# Binding a strand edge of a DUF1883 domain-containing protein

An exposed β-strand poses a mixed chemical problem: its backbone offers hydrogen bonds in a fixed register, while its side chains present both hydrophobic and charged groups. Here, a 90-residue minibinder was varied against such a site on a DUF1883 domain-containing protein from Enterobacter bugandensis. All structures and binding changes were computed, and none was observed experimentally.

Target sequence: MDNVVAEKLFLKENDGVRVNSNDRCAIFLLNDFELNSFISALKRGMLTPVYQSTPVEVFSPSSEIWNVVICFQGAARKIRFNMERIESLD

Starting binder: PVRLEIRQPSSLEEAREIVREAIRLAGGAREYFAIVRRLDADGNILSVLGFSLDVDDPEDGEALARRILEWFRRKPLREGERAILELTPQ

Predicted complex (target, then binder):
């Protein structure tokens, strides 16, 4: 089982997502091209996410459809999480 | 994987029924990853709940039902929003 979840959604510039989980995680906003490269790098062991205790937040640099990729450390036997949008006026 | 449009449960028993029906329809596998997506009227994801589920562990089904109920109670579905529950075999 992969400790990776990906959800595709539209985020306006400066909007974001917040993840809460029983496991440490890292969040990446990736377009479709970046997602392919990211998955390849993970499979080849070329990339090790820096996992953080939740809540973890990330903010969109531009208004577009993103793949929100959540990588869990895998310390929790059973992963439980929620992801919600953050609207930002900054 | 099984995908179900669900309504906001009004009680814990209704949430339990949602979980039981989803498991029954998924059939076959012991372990699933459950994802509930909240969607706006245009189909954009507003929030996501994720939950590892072992169908042989009755505490997992109960915990998922309680988490779904709490998730909707914290933020009820608004007009035009939909919720989709998906179970993916592990």
């Amino acid at each position: 089982m992969d400790n990776v979840v990906a959800e595709k959604l539209f985020l306006k510039e400066n909007d974001g997502v917040r993840v809460n989980s029983n496991d440490r995680c890292a969040i990446f906003l990736l377009n479709d091209f970046e997602l392919n490269s990211f998955i390849s790098a993970l499979k080849r062991g070329m990339l090790t996410p820096v996992y953080q205790s939740t809540p973890v937040e990330v903010f969109s640099p531009s208004s577009e459809i993103w793949n929100v990729v959540i990588c869990f450390q895998g310390a929790a036997r059973k992963i439980r999480f929620n992801m919600e949008r953050i609207e930002s006026l900054d | 994987p099984v995908r179900l449009e669900i309504r906001q449960p009004s009680s814990l028993e209704e949430a339990r029924e949602i979980v039981r029906e989803a498991i029954r329809l998924a059939g076959g596998a012991r372990e699933y990853f459950a994802i509930v997506r909240r969607l706006d009227a245009d189909g954009n994801i507003l929030s996501v709940l994720g939950f590892s589920l072992d169908v042989d562990d009755p505490e997992d089904g109960e915990a998922l039902a309680r988490r779904i109920l709490e998730w909707f109670r914290r933020k009820p579905l608004r007009e035009g929003e939909r919720a989709i529950l998906e179970l993916t075999p592990q």

In the starting model, binder strand 3 paired with the target, V48, G50 and S52 forming backbone hydrogen bonds to target M83, F81 and I79, respectively. Around this seam, binder R37, D57, D60 and R74 formed salt bridges. Each variant was built from and compared with the current lead, initially the starting binder.

## The pairing strand and its flanks

Introduced into the starting binder, V48->T and D54->N greatly impaired predicted binding. V48 had rested against target E7, F81 and M83, whereas D54 only grazed target K78. The variant could not be placed reliably on the target. A hydroxyl may be unwelcome beside phenylalanine and methionine, although the replacements were not tested separately.

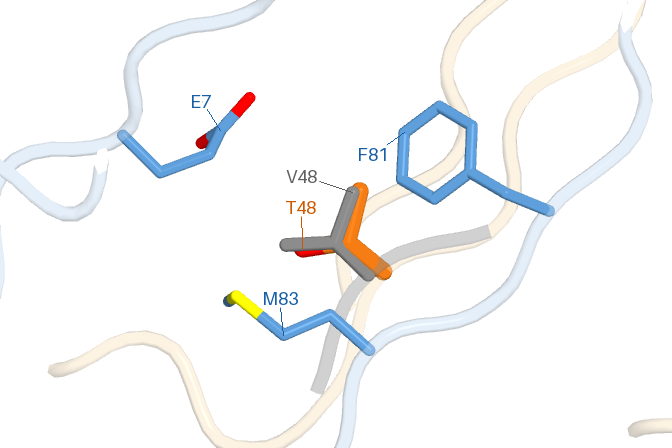
V48->T beside target E7, F81 and M83, with the old side chain gray, the new one orange and target residues blue. Dashes in these pictures mark polar contacts in a single prediction; the text follows the consensus of the predictions, so the two can differ.

N44->V, L46->M and S47->R left the binder a much weaker predicted partner. Position 44 still skimmed target R85, M46 lay more fully against it, and R47 formed a salt bridge with target E84. However, binder R74 lost its own bridge to E84, and the I45 backbone lost its hydrogen bond to R85. The arginine may simply have displaced an existing partner.

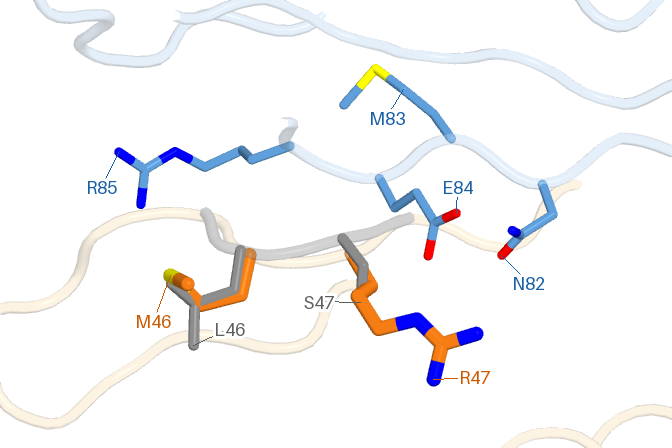
S47->R and L46->M near target N82, M83, E84 and R85.

For R30->S, the computed verdict was beneficial, and this variant became the current lead. Neither residue at this loop position touched the target consistently, and binder S47 loosened from target E84, so the contacts did not explain the gain.

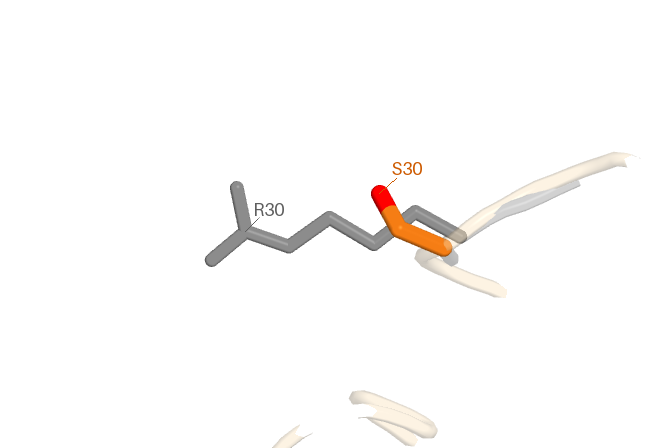
R30->S, with no target residue near enough to be drawn.

Following R37->E, N44->D and R74->I, the complex showed impaired predicted binding. R37 and R74 had paired with target E7 and E84, and N44 had brushed target F10. The binder now sat differently, with E37 reaching target K43 and neither D44 nor I74 holding a contact. Removing positive charges opposite glutamates while adding acids plausibly disfavored the original placement.

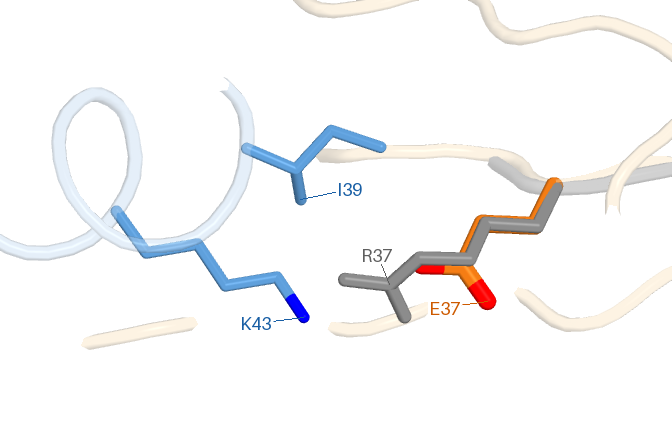
R37->E near target I39 and K43, with the old binder laid onto the new pose.

Swapped into the current lead, L49->W sharply reduced predicted binding. The leucine had lightly touched target F81 and N82; the tryptophan leaned on N82, while binder F33 lost target V5. Because this replacement stood alone, it suggested that a bulky ring fitted poorly here.

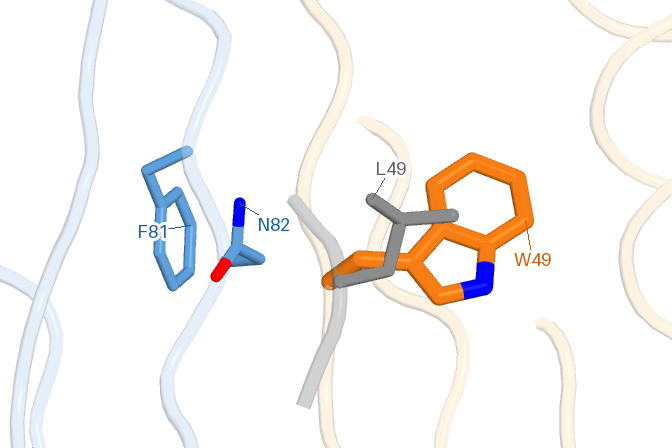
L49->W beside target F81 and N82.

S47->R and G50->L made the binder far weaker in the prediction. R47 again bridged to target E84. L50 kept the glycine's backbone bond and pressed against target I79 and F81, but binder F33 lost target V5 and F81. The leucine probably crowded its neighbor, although S47->R, common to both poor variants containing it, may have shared the blame.

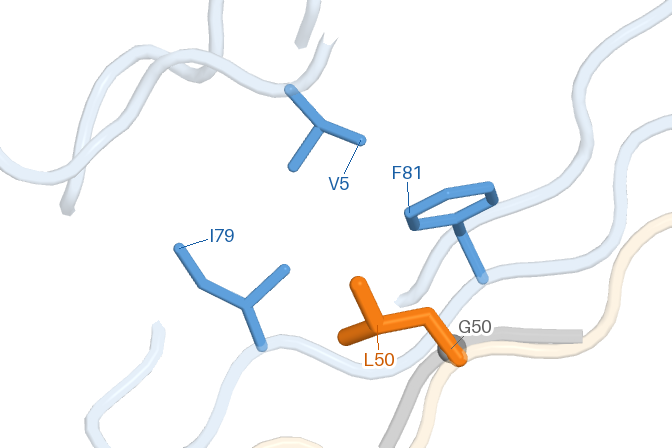
G50->L among target V5, I79 and F81.

## The binder's sheet and adjoining loop

The modelled verdict on V2->A with D42->S was favorable, and both were carried forward. Neither position engaged the target before or after, but binder I45 settled against target L9. The loop containing position 42 may have shifted to allow this hydrophobic contact, though neither replacement could be credited alone.

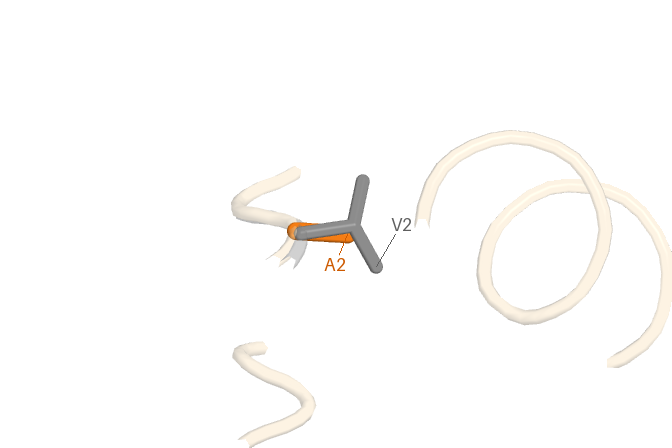
V2->A, with no target residue close enough to be drawn.

After L4->R, F33->L and A41->P, the complex showed improved predicted binding, and all three entered the current lead. Positions 4 and 41 remained out of contact. F33 had lain against target V5, I79 and F81, whereas the smaller L33 met target M1. Meanwhile, binder D40 gained a salt bridge to target R85, and the I45 backbone gained a hydrogen bond to the same residue. Proline restricts backbone motion and may have steadied this loop, but its contribution was not isolated.

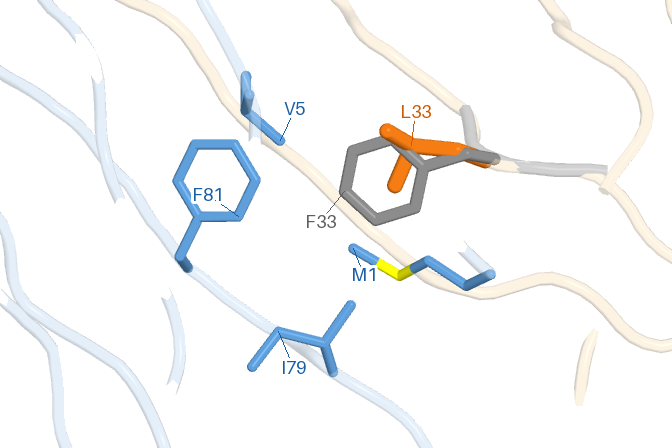
F33->L with target M1, V5, I79 and F81.

Placed in the current lead, N44->Q, S52->N and D54->N weakened predicted binding. N52 reproduced the serine's contacts with target K78 and I79, and N54 stayed marginal. Q44 kept the hydrogen bond to the backbone of target F10 but no longer nestled against that residue. Binder D40 also lost target R85, and I45 lost target L9, suggesting a disturbed loop.

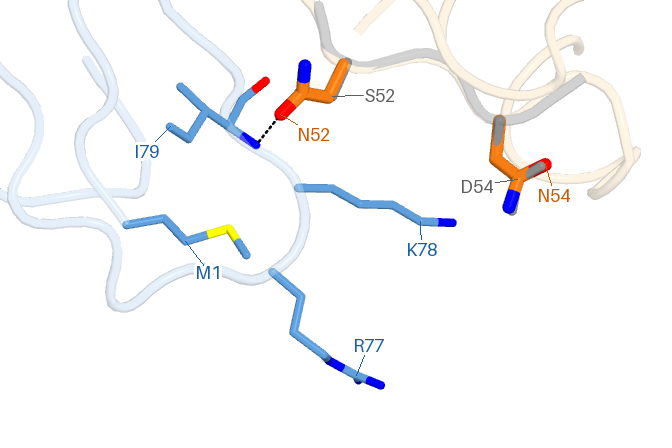
S52->N and D54->N near target M1, R77, K78 and I79.

## Side chains along the paired edge

V48->I left an about equally good predicted binder and was not retained. Isoleucine preserved the contacts with target E7, F81 and M83, including the backbone bond. Together with the earlier threonine variant, this was consistent with a preference for a nonpolar, β-branched side chain.

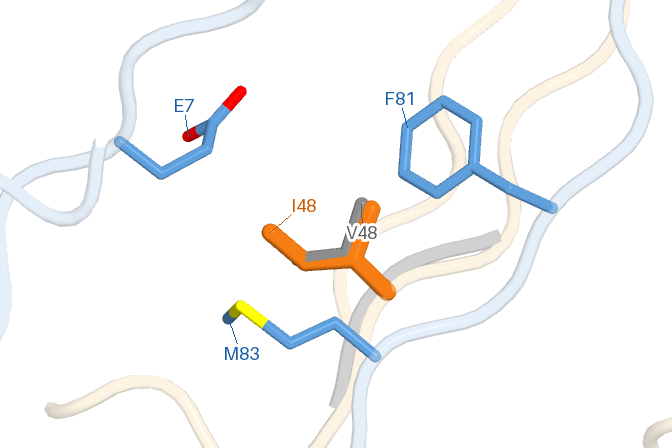
V48->I against target E7, F81 and M83.

For N44->M with F51->W, the computed verdict was detrimental. W51 lay along target R80 as phenylalanine had. M44 spread over target L9, F10 and I65, but its side chain could not replace the asparagine's hydrogen bond. Binder D40 and I45 lost their bonds to target R85, and I45 left target L9. The added hydrophobic contact apparently came at the expense of the surrounding loop.

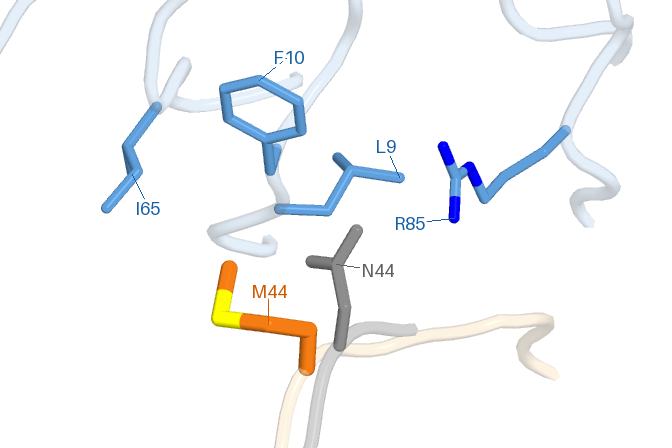
N44->M among target L9, F10, I65 and R85.

Following D57->Y, predicted binding was essentially unchanged, and the current lead stood. A salt bridge to target K78 gave way to a glancing contact. That bridge seemed dispensable, perhaps because binder D60 also paired with the lysine.

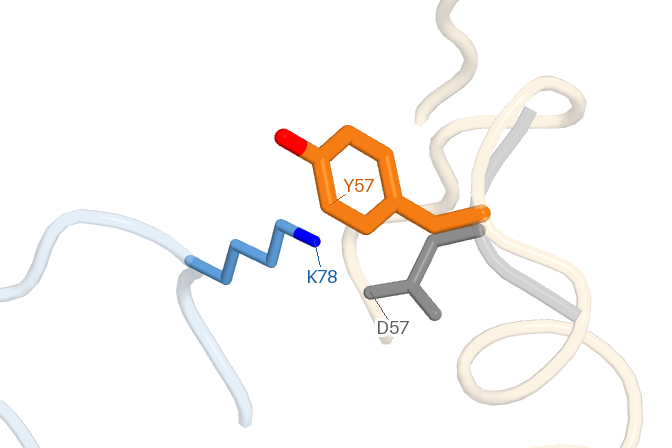
D57->Y beside target K78.

Swapped into the current lead, F51->Q scarcely altered predicted binding and was not kept. Glutamine lay against target R80 as the ring had, while binder R67 gained contact with R80 and a hydrogen bond to the backbone of target F81. An aromatic residue therefore appeared unnecessary.

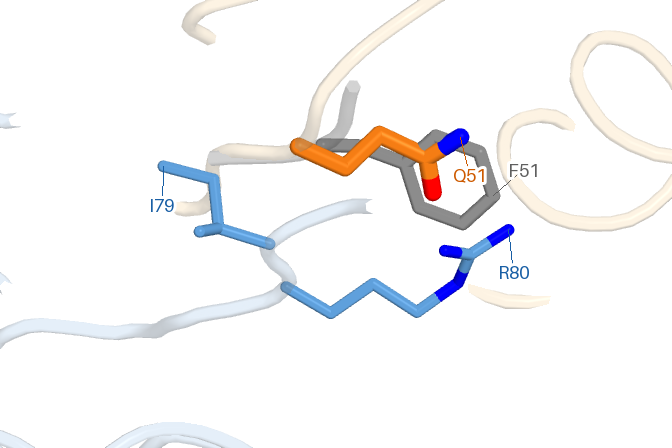
F51->Q near target I79 and R80.

## The sheet face and the chain ends

I35->Y left the binder about as strong in the prediction and was not adopted. Both side chains rested on target F81, which evidently accepted either an aliphatic or an aromatic neighbor. A new hydrogen bond from binder W71 to target N82 brought no clear benefit.

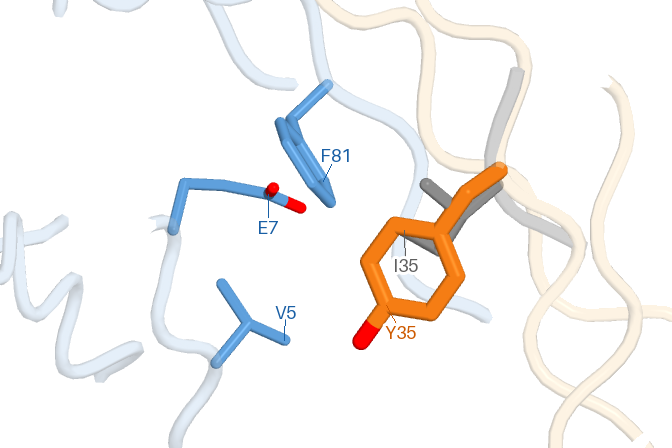
I35->Y near target V5, E7 and F81.

The modelled verdict on P1->M, N44->Q and T88->R was unfavorable. Binder position 1 stayed clear of the target, while R88 formed a new salt bridge with target E7. As before, Q44 kept its hydrogen bond but lost the close fit against target F10, and binder D40 parted from target R85. The repetition implicated the longer glutamine without proving it responsible.

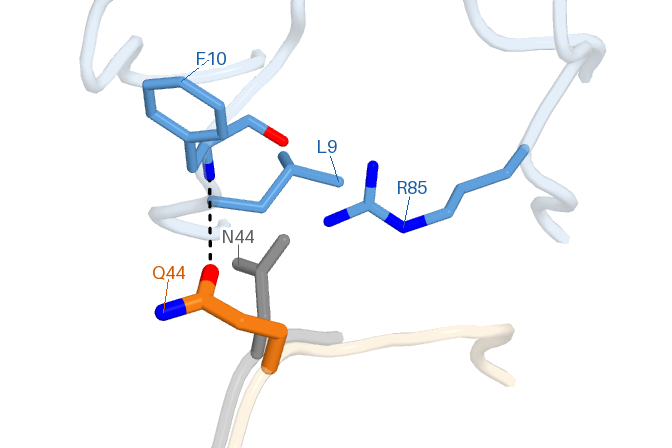
N44->Q beside target L9, F10 and R85.

With L46->A, D54->F and Q90->H, the complex showed about the same predicted binding, so the current lead was unchanged. A46 retained the backbone pairing with target R85, which needs no large side chain. F54 made fuller contact with target K78, while H90 exchanged the glutamine's contact with target M1 for a faint one with target D2. These changes were either minor or offsetting.

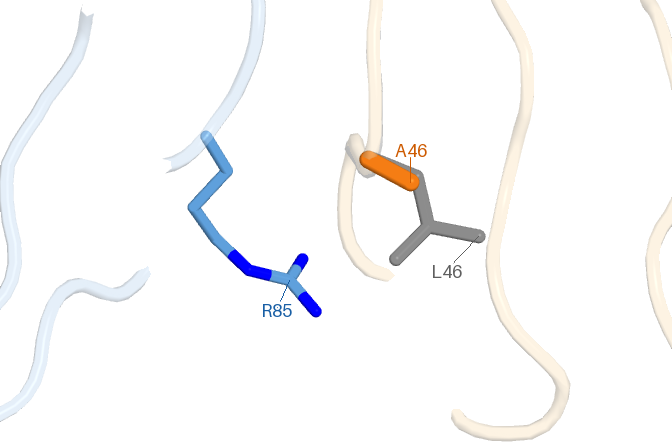
L46->A beside target R85.

## What the target asks of a binder

The best design carried V2->A, L4->R, R30->S, F33->L, A41->P and D42->S, and was predicted to bind far better than the starting binder.

Final binder: PARREIRQPSSLEEAREIVREAIRLAGGASEYLAIVRRLDPSGNILSVLGFSLDVDDPEDGEALARRILEWFRRKPLREGERAILELTPQ

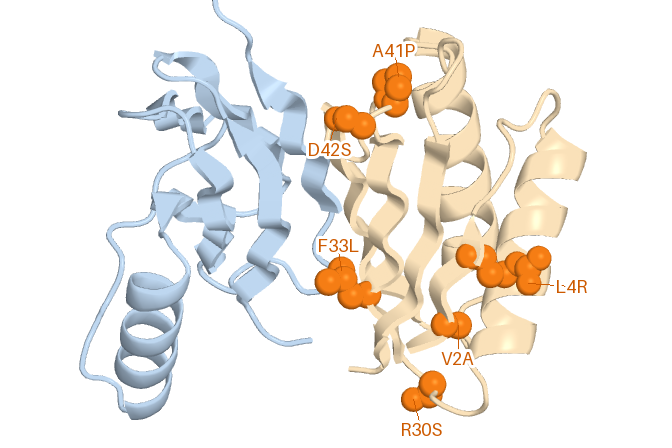
The whole final complex, with the target pale blue, the binder pale orange and side chains that differ from the start as orange spheres.

Of the retained replacements, only F33->L touched the target directly. The predictions favored preserving the backbone pairing of binder positions 46, 48, 50 and 52 with target R85, M83, F81 and I79. On this strand they favored valine or isoleucine at 48, leucine over tryptophan at 49 and, less certainly, serine at 47 and glycine at 50. Beside it, L33 met target M1, and either isoleucine or tyrosine at 35 covered target F81.

The favored loop placed binder D40 against target R85, N44 against target F10 and I45 against target L9. Every variant that replaced N44 fared worse in the predictions, though always with other replacements present. Binder R37 and D60 supplied complementary charges for target E7 and K78, while positions 46, 51, 54 and 57 tolerated some substitution.

The predictions argued against bulk in the middle of the pairing strand, a polar residue at 48 and the removal of arginines facing target glutamates. They also disfavored new salt bridges or hydrophobic contacts that came at the cost of the loop's hold on target R85.